# Side-chain swaps in an antibody Fv against a bacterial BrnT family toxin

Target, the BrnT family toxin, whose residues carry no prefix below: MKLVWDTQKRNKNLQKHGLAFEDADQVFMRPTLEFLDDRFEYGEDRWIAIGMLGVQCVALVYTEQGEALRVISMRKATKEEQNAYEKAVLF

Starting Fv, with heavy (H:) and light (L:) chains each numbered sequentially: VH: EVKLEESGGGLVQPGGSMKLSCVASGITFGNVLMSWVRQSPEKGLEWVAEIFTKTDNYATHYAASVKGRFTISRDDSKSSVYLQMNNLRPEDTGIYYCTTSDYYLRASPYWGQGTSLTVSS VL: DIVLTQSPASLAVSLGQRATISCRASESLGRGYRNNMNWFQQRPGQPPKLLIYAIKRLESGVPARFSGSGSGTDFSLNIHPMEEDDTAMYFCQQGISRPQTFGGGTKLEIK

Folding the sequences together gives this model.
Amino acid sequence: MKLVWDTQKRNKNLQKHGLAFEDADQVFMRPTLEFLDDRFEYGEDRWIAIGMLGVQCVALVYTEQGEALRVISMRKATKEEQNAYEKAVLF
Amino acid sequence: EVKLEESGGGLVQPGGSMKLSCVASGITFGNVLMSWVRQSPEKGLEWVAEIFTKTDNYATHYAASVKGRFTISRDDSKSSVYLQMNNLRPEDTGIYYCTTSDYYLRASPYWGQGTSLTVSS
Amino acid sequence: DIVLTQSPASLAVSLGQRATISCRASESLGRGYRNNMNWFQQRPGQPPKLLIYAIKRLESGVPARFSGSGSGTDFSLNIHPMEEDDTAMYFCQQGISRPQTFGGGTKLEIK
Repeated sequence: MKLVWDTQKRNKNLQKHGLAFEDADQVFMRPTLEFLDDRFEYGEDRWIAIGMLGVQCVALVYTEQGEALRVISMRKATKEEQNAYEKAVLF
Repeated sequence: EVKLEESGGGLVQPGGSMKLSCVASGITFGNVLMSWVRQSPEKGLEWVAEIFTKTDNYATHYAASVKGRFTISRDDSKSSVYLQMNNLRPEDTGIYYCTTSDYYLRASPYWGQGTSLTVSS
Repeated sequence: DIVLTQSPASLAVSLGQRATISCRASESLGRGYRNNMNWFQQRPGQPPKLLIYAIKRLESGVPARFSGSGSGTDFSLNIHPMEEDDTAMYFCQQGISRPQTFGGGTKLEIK
């Protein structure tokens, strides 16, 4: 799996959320709940992946860029997102 | 018990207009996405339009075949969703179902009984 | 748009036997973890009823004799054992790519 990102966004995300984009491959190595983020008109397809980083449930936003995934953000999942993950993946 | 009840269907001439209504009960209406799905013998089940919640600024999406002609709207105070259909064509004929949608699972757990629309001369 | 092709179009199965319905997407729905593939049952004169969500998860109140599986472009619904109440149309649906789309349906009946 090839991951790419904007360095400025990576640094801001780490500062804001305490999560490094370098760890996103660990999220994708475990089961995820993924869906298209169509709440907004982005001009590109943005995907949300709800998954696990260690014991923490996270929400990861990315786009597809050829065979690579461009990571846009990663944060702790909300309670609602964690409940959806558990319903779709664990139960 | 969740109930969705559609109304407003009927017979209409090509080029005419019709407004469908759907009233929901037994759910927290403001928290659910609402959709219209239609069914015909020729095309089967076909998603038509969806409207998101207030939290998502009531974002809407339309099937290409109806974009510019149909308008979905909702009134959370009345637990209702609407479909305004203008410039109707014979291919819009079918049974129109009001559905809920789960944002994360993209599944429709609740459906109304449907209201019939016939567009014919 | 993603086209979902169901096969067979019609299927007759003896009581107690296994029914298997296939759904194929016209292109890969992306990564194998994109899960929004669902199955619906529609009895005559009734609206569709959600059976399976997220490929294999049973909707509340759906009997365990229904099961779902698949990945990539190939998905299936399995009914075992077949019962009289299972005579219906069955539809697959994807909510992964916009717009969401439905399969053409499979008529299942008792042999």

All structures and outcomes here are computed predictions, and none is a laboratory measurement.

## Arginine in place of H:Tyr103 and phenylalanine in place of H:Leu105

With these CDR-H3 swaps, the design is expected to be a stronger binder than the starting Fv. The tyrosine lay against Phe35 and hydrogen-bonded to Arg39. Arginine forms a salt bridge with Asp37, though it also sits near the like charge of Arg39. At H:105, leucine touched Leu33 and Lys87, while phenylalanine bridges Leu33 and Ala88, a nonpolar patch where strand meets helix. Either swap could supply the gain, and both pass into the current lead.

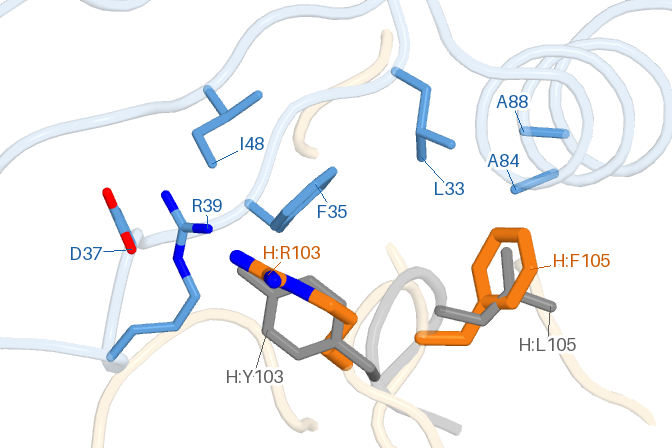
H:Arg103 and H:Phe105 near Leu33, Asp37, Arg39 and Ala88, with old side chains gray, new ones orange and target residues blue. Each close-up shows one of several predicted models, with close polar atoms joined by dashes; the discussion ignores those that don't recur across predictions.

## Phenylalanine in place of H:Tyr104 and glycine in place of L:Arg31

A much weaker binder than the current lead is expected, and neither swap is kept. Phenylalanine retains the tyrosine's contacts with Phe35, Glu80, Glu81 and Ala84 but loses Leu33. In CDR-L1, glycine gives up the arginine's hydrogen bond to Tyr62. The Fv shifts on the target, and H:Arg103 parts from Asp37. The missing hydroxyl, the missing arginine or both may be responsible.

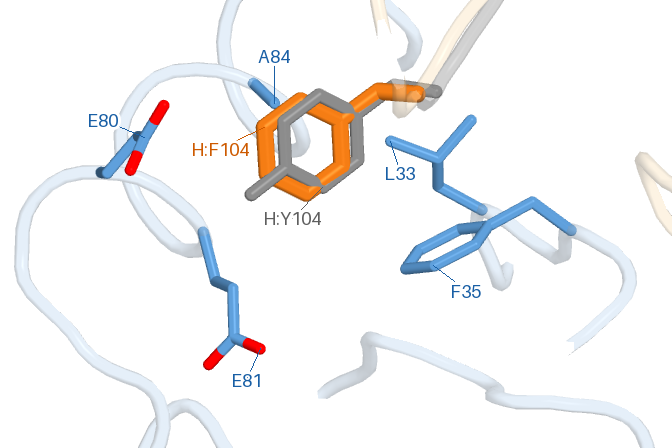
Phenylalanine in place of H:Tyr104, with Leu33, Phe35, Glu80, Glu81 and Ala84.

## Lysine in place of H:Asp56 and tryptophan in place of L:Arg98

This design is expected to bind far more weakly and is dropped. Previously, H:Asp56 in CDR-H2 rested against Arg39, and L:Arg98 in CDR-L3 formed a salt bridge with Asp38. The model cannot place the new Fv reliably, so any explanation rests on the old contacts. Lysine would bring a positive charge toward Arg39, and tryptophan would leave Asp38 facing a bulky neutral ring.

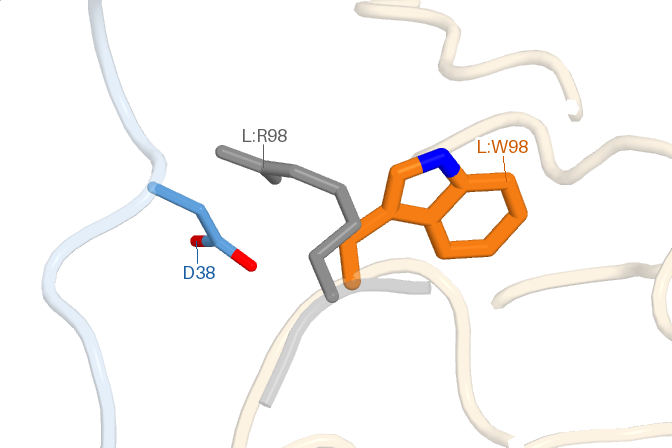
Tryptophan in place of L:Arg98, with Asp38.

## Asparagine in place of H:Glu50 and threonine in place of L:Tyr33

Predicted binding is about unchanged, so the current lead stands. Asparagine removes a CDR-H2 negative charge from beside Asp38 and makes no lasting contact itself. In CDR-L1, threonine trades the tyrosine's packing on Pro31, Thr32 and Val89 for a hydrogen bond to Glu34. Meanwhile H:Arg103 loses Asp37 and Arg39, so gains and losses may cancel.

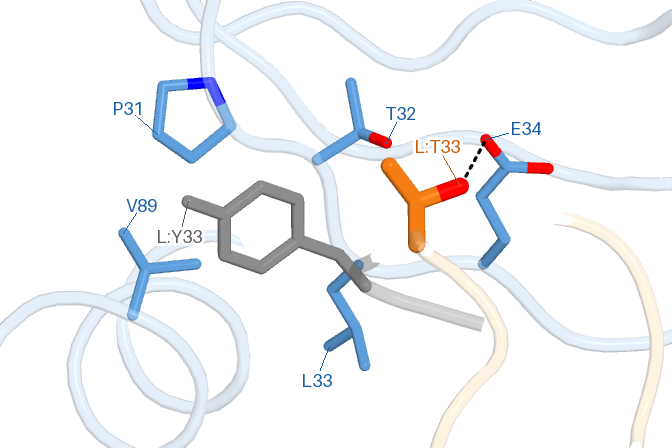
Threonine in place of L:Tyr33, with Pro31, Thr32, Glu34 and Val89.

## Isoleucine in place of L:Arg34 and glutamate in place of L:Arg57

The pair is expected to make a much weaker binder and is discarded. From CDR-L1, L:Arg34 formed salt bridges with Glu34 and Glu64, hydrogen-bonded to Tyr62 and lay against Trp47. Isoleucine has no charged or polar tip, and it settles on Ala88 and Val89 instead. In CDR-L2, glutamate keeps the arginine's contact with Lys87 but loses Phe91. The lost network around L:Arg34 is a plausible cause, although the charge reversal may contribute.

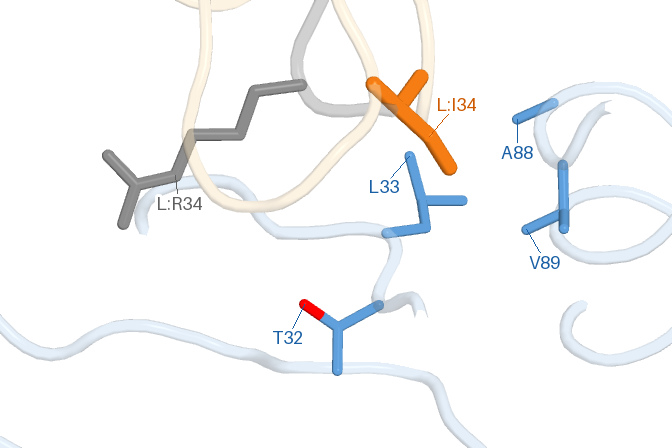
Isoleucine in place of L:Arg34, with Thr32, Leu33, Ala88 and Val89, and the old binder laid onto the new pose.

## Phenylalanine in place of H:Arg103 and aspartate in place of L:Arg57

Expected binding falls sharply, and the current lead is retained. No dependable structure of the complex emerges. Phenylalanine cannot reproduce the salt bridge to Asp37, and aspartate is much shorter than the arginine that lay along Lys87 and Phe91. Together the swaps also make the Fv less positive, which may suit this acidic target surface poorly.

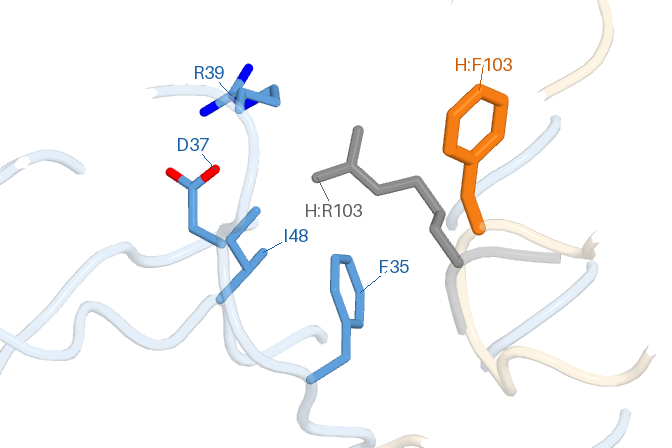
Phenylalanine in place of H:Arg103, with Phe35, Asp37, Arg39 and Ile48.

## Glycine in place of L:Tyr33

This single swap is expected to give a stronger binder, and the design becomes the current lead. The ring's contacts with Pro31, Thr32 and Val89 disappear, and the glycine backbone hydrogen-bonds to the backbone of Glu34. H:Phe105 also gains Ala84. Removing the ring probably lets CDR-L1 approach the target's strand more closely. Threonine reached Glu34 too, but without a predicted gain and alongside another swap.

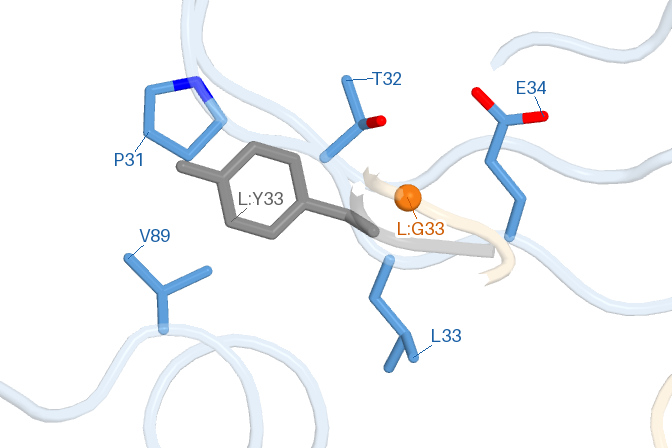
Glycine in place of L:Tyr33, with Pro31, Thr32, Glu34 and Val89.

## Arginine in place of H:Tyr104 and tyrosine in place of L:Arg34

Here the Fv is expected to be a far weaker binder, and the swaps are set aside. Its position on the target becomes uncertain. Arginine might seem suited to Glu80 and Glu81, but it removes the ring that also covered Leu33, Phe35 and Ala84. Tyrosine at L:34 cannot form the salt bridges to Glu34 and Glu64. Either loss could account for the result.

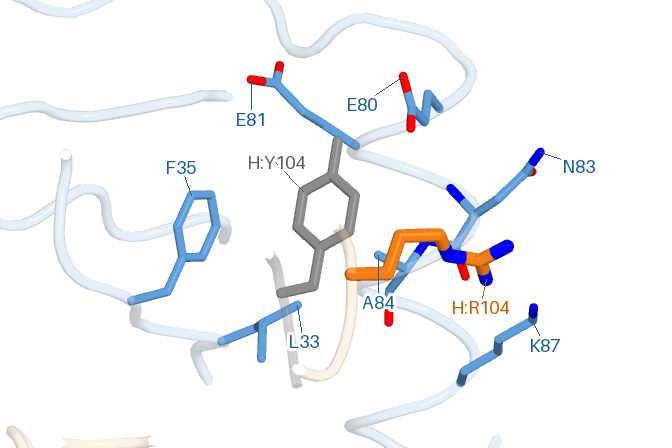
Arginine in place of H:Tyr104, laid onto the earlier design's pose, with Phe35, Glu80, Glu81 and Ala84.

## Glycine in place of L:Arg57

The design is expected to bind about as well as the current lead, which remains. Arginine rested on Lys87, whereas glycine only grazes Phe91. The side chain therefore seems dispensable here. This suggests that the earlier declines with glutamate and aspartate came from their partner swaps or from adding a negative charge.

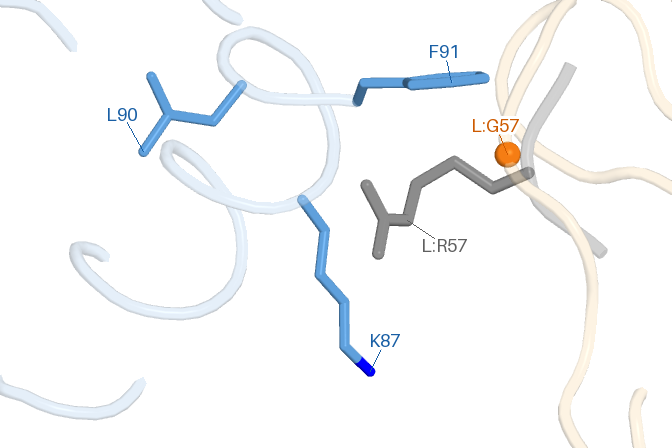
Glycine in place of L:Arg57, with Lys87, Leu90 and Phe91.

## Glutamate in place of L:Gly32 and lysine in place of L:Arg57

No appreciable change in binding is expected, and neither swap is adopted. Position L:32 in CDR-L1 has no persistent target contact with either residue. Lysine leaves Lys87 to lie against Ala88 and Phe91, donating a hydrogen bond to the Ala88 backbone. L:Arg31 switches its salt bridge from Glu64 to Glu34, so the contacts rearrange without an evident benefit.

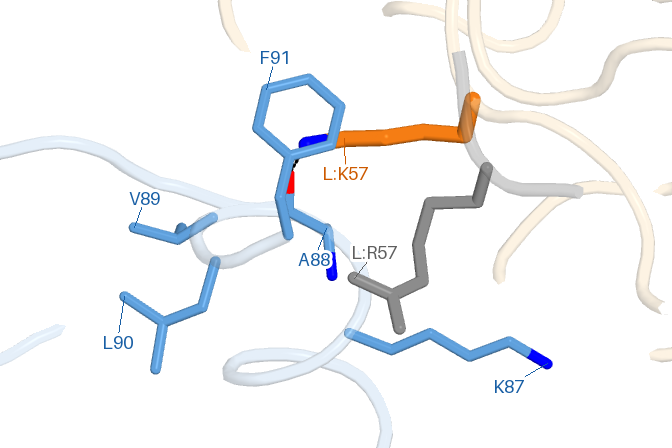
Lysine in place of L:Arg57, with Lys87, Ala88 and Phe91.

## Methionine in place of H:Phe105 and proline in place of L:Ile96

These swaps are expected to yield a weaker binder and are not kept. Phenylalanine spanned Leu33, Ala84 and Ala88, but the slimmer methionine holds only Ala88. In CDR-L3, isoleucine packed against Trp47, while proline merely brushes Trp47 and Leu36. Thinner nonpolar packing at either site is a likely explanation.

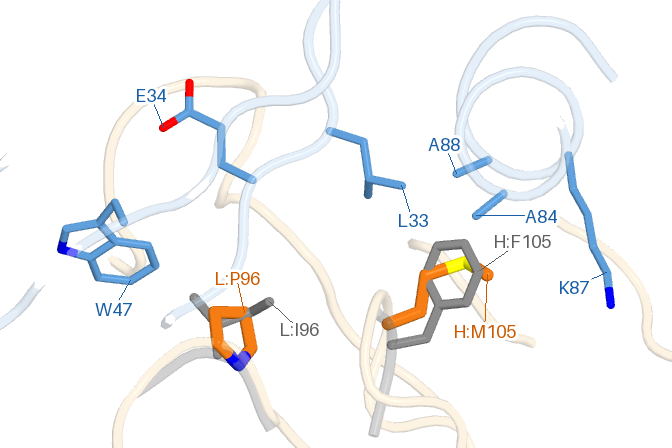
H:Met105 and L:Pro96, with Leu33, Trp47, Ala84 and Ala88.

## Threonine in place of H:Ala107 and valine in place of L:Ile96

The resulting design is expected to be a stronger binder and takes over as the current lead. Neither residue at H:107 in CDR-H3 keeps contact with the target, and valine sits on Trp47 as isoleucine did. Elsewhere, H:Phe105 gains Lys87, L:Arg57 bonds to the Phe91 backbone, and H:Arg106 exchanges its Asp38 salt bridge for packing on Phe35. L:Arg31 loses its salt bridge to Glu64. The swapped residues' own contacts do not explain the gain, which may reflect a subtle reseating of the loops.

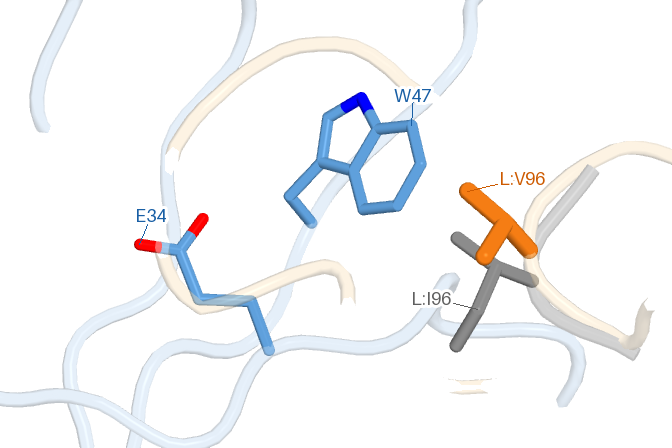
Valine in place of L:Ile96, with Glu34 and Trp47.

## Glutamine in place of L:Asn36

Expected binding stays level, leaving the current lead in place. The CDR-L1 asparagine scarcely reached Glu34 and Phe35, whereas the longer glutamine hydrogen-bonds to the Glu34 backbone. H:Arg106 returns from Phe35 to Asp38. The new bond may do little more than replace one with water.

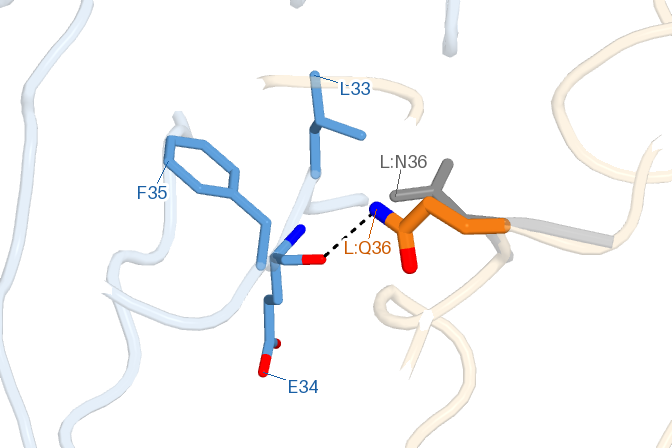
Glutamine in place of L:Asn36, with Leu33, Glu34 and Phe35.

## Glutamine in place of L:Asn36 and lysine in place of L:Arg57

This combination is expected to be neither a stronger nor a weaker binder, and it is not carried forward. Glutamine again reaches the Glu34 backbone. In this lead, arginine bonded to the backbone of Ala88, Val89 and Phe91. Lysine keeps the bonds to Ala88 and Phe91 and packs against both, so it appears to serve equally well at the end of the helix.

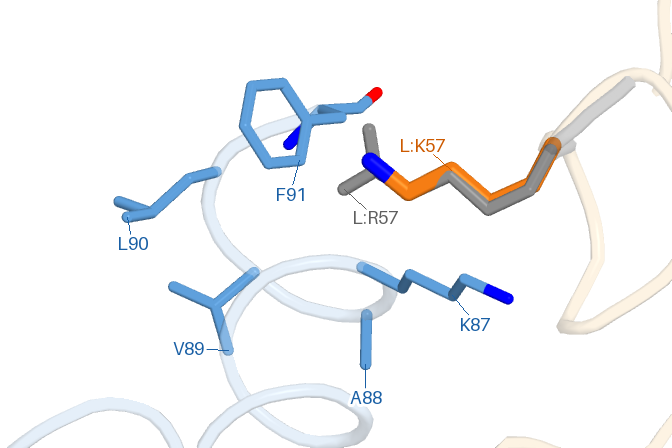
Lysine in place of L:Arg57, with Ala88, Val89 and Phe91.

## Glycine in place of L:Arg31 and phenylalanine in place of L:Asn36

A far weaker binder is expected from these swaps, and both are rejected. Glycine loses the arginine's contact with Phe28. Phenylalanine packs along Leu33, Glu34 and Phe35, where asparagine hardly reached, but H:Phe105 loses Lys87 and L:Val96 loses Trp47. The ring may crowd the interface. Glycine at L:31 also featured in an earlier steep decline, which casts suspicion on it without isolating it.

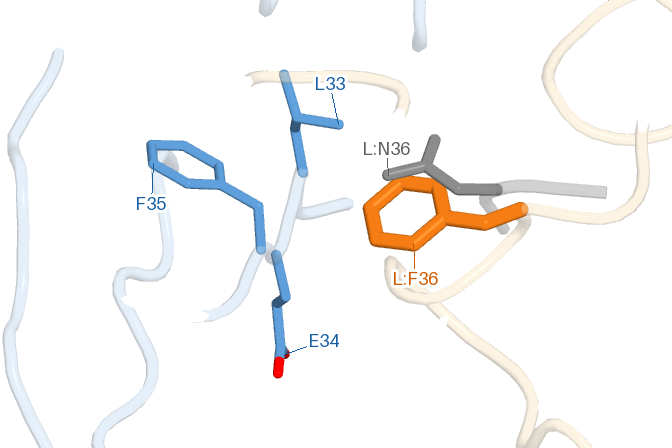
Phenylalanine in place of L:Asn36, with Leu33, Glu34 and Phe35.

## Aspartate in place of H:Ala59 and serine in place of H:Tyr104

The design is expected to bind much more weakly, so the current lead is unchanged. The model finds no trustworthy arrangement for the complex. In CDR-H2, alanine lay at the fringe of Asp38 and Arg39, where aspartate could repel the former. Serine is too small to cover Phe35, Glu80, Glu81 and Ala84 as the tyrosine did.

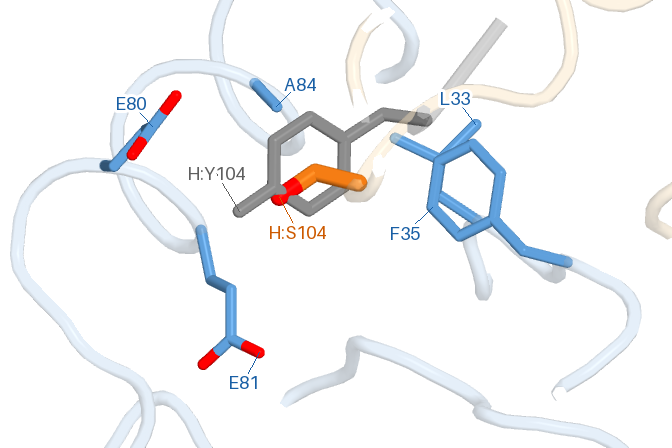
Serine in place of H:Tyr104, with Phe35, Glu80, Glu81 and Ala84.

## The resulting Fv and the target's preferences

The best design overall carries H:Arg103, H:Phe105, H:Thr107, L:Gly33 and L:Val96. It is expected to be a much stronger binder than the starting Fv, and its interface is modelled with confidence.

Its sequence: VH: EVKLEESGGGLVQPGGSMKLSCVASGITFGNVLMSWVRQSPEKGLEWVAEIFTKTDNYATHYAASVKGRFTISRDDSKSSVYLQMNNLRPEDTGIYYCTTSDRYFRTSPYWGQGTSLTVSS VL: DIVLTQSPASLAVSLGQRATISCRASESLGRGGRNNMNWFQQRPGQPPKLLIYAIKRLESGVPARFSGSGSGTDFSLNIHPMEEDDTAMYFCQQGVSRPQTFGGGTKLEIK

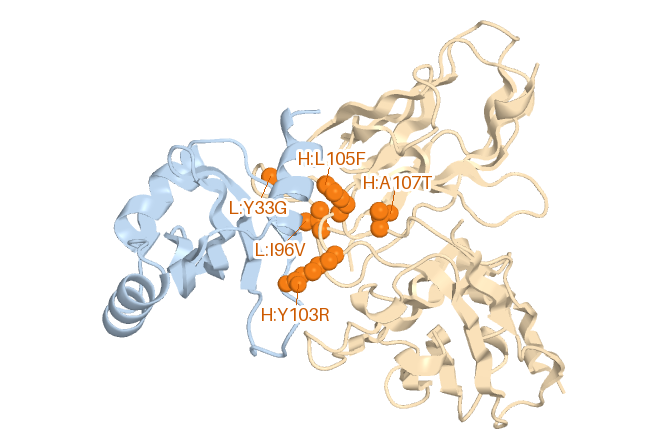
The final complex, with the target pale blue, the binder pale orange and side chains that differ from the start as orange spheres.

The predictions favor aromatic rings between the target's strand and helix: tyrosine at H:104 against Phe35, Glu80, Glu81 and Ala84, and phenylalanine at H:105 against Leu33, Ala84, Lys87 and Ala88. They favor arginine at the acidic sites, with L:Arg34 engaging Glu34 and Glu64 and L:Arg98 engaging Asp38 and Asp45. L:Arg31 beside Phe28 also seems worth keeping. Because these residues were only ever changed in pairs, their individual importance is inferred. H:Arg103 is less certain still, as its Asp37 salt bridge does not persist in the final model.

The clearest single preference is for glycine at L:33, whose backbone meets that of Glu34. A compact branched side chain suits L:96 against Trp47, and L:57 tolerates arginine, lysine or glycine. Around Asp38 and Arg39, H:Phe52, H:Asp56 and H:His61 complete the interface. The predictions argue against replacing H:Tyr104, thinning H:Phe105 or removing the arginines at L:31, L:34 and L:98. More tentatively, they disfavor acidic residues at L:57 or H:59, lysine at H:56 and a bulky ring at L:36.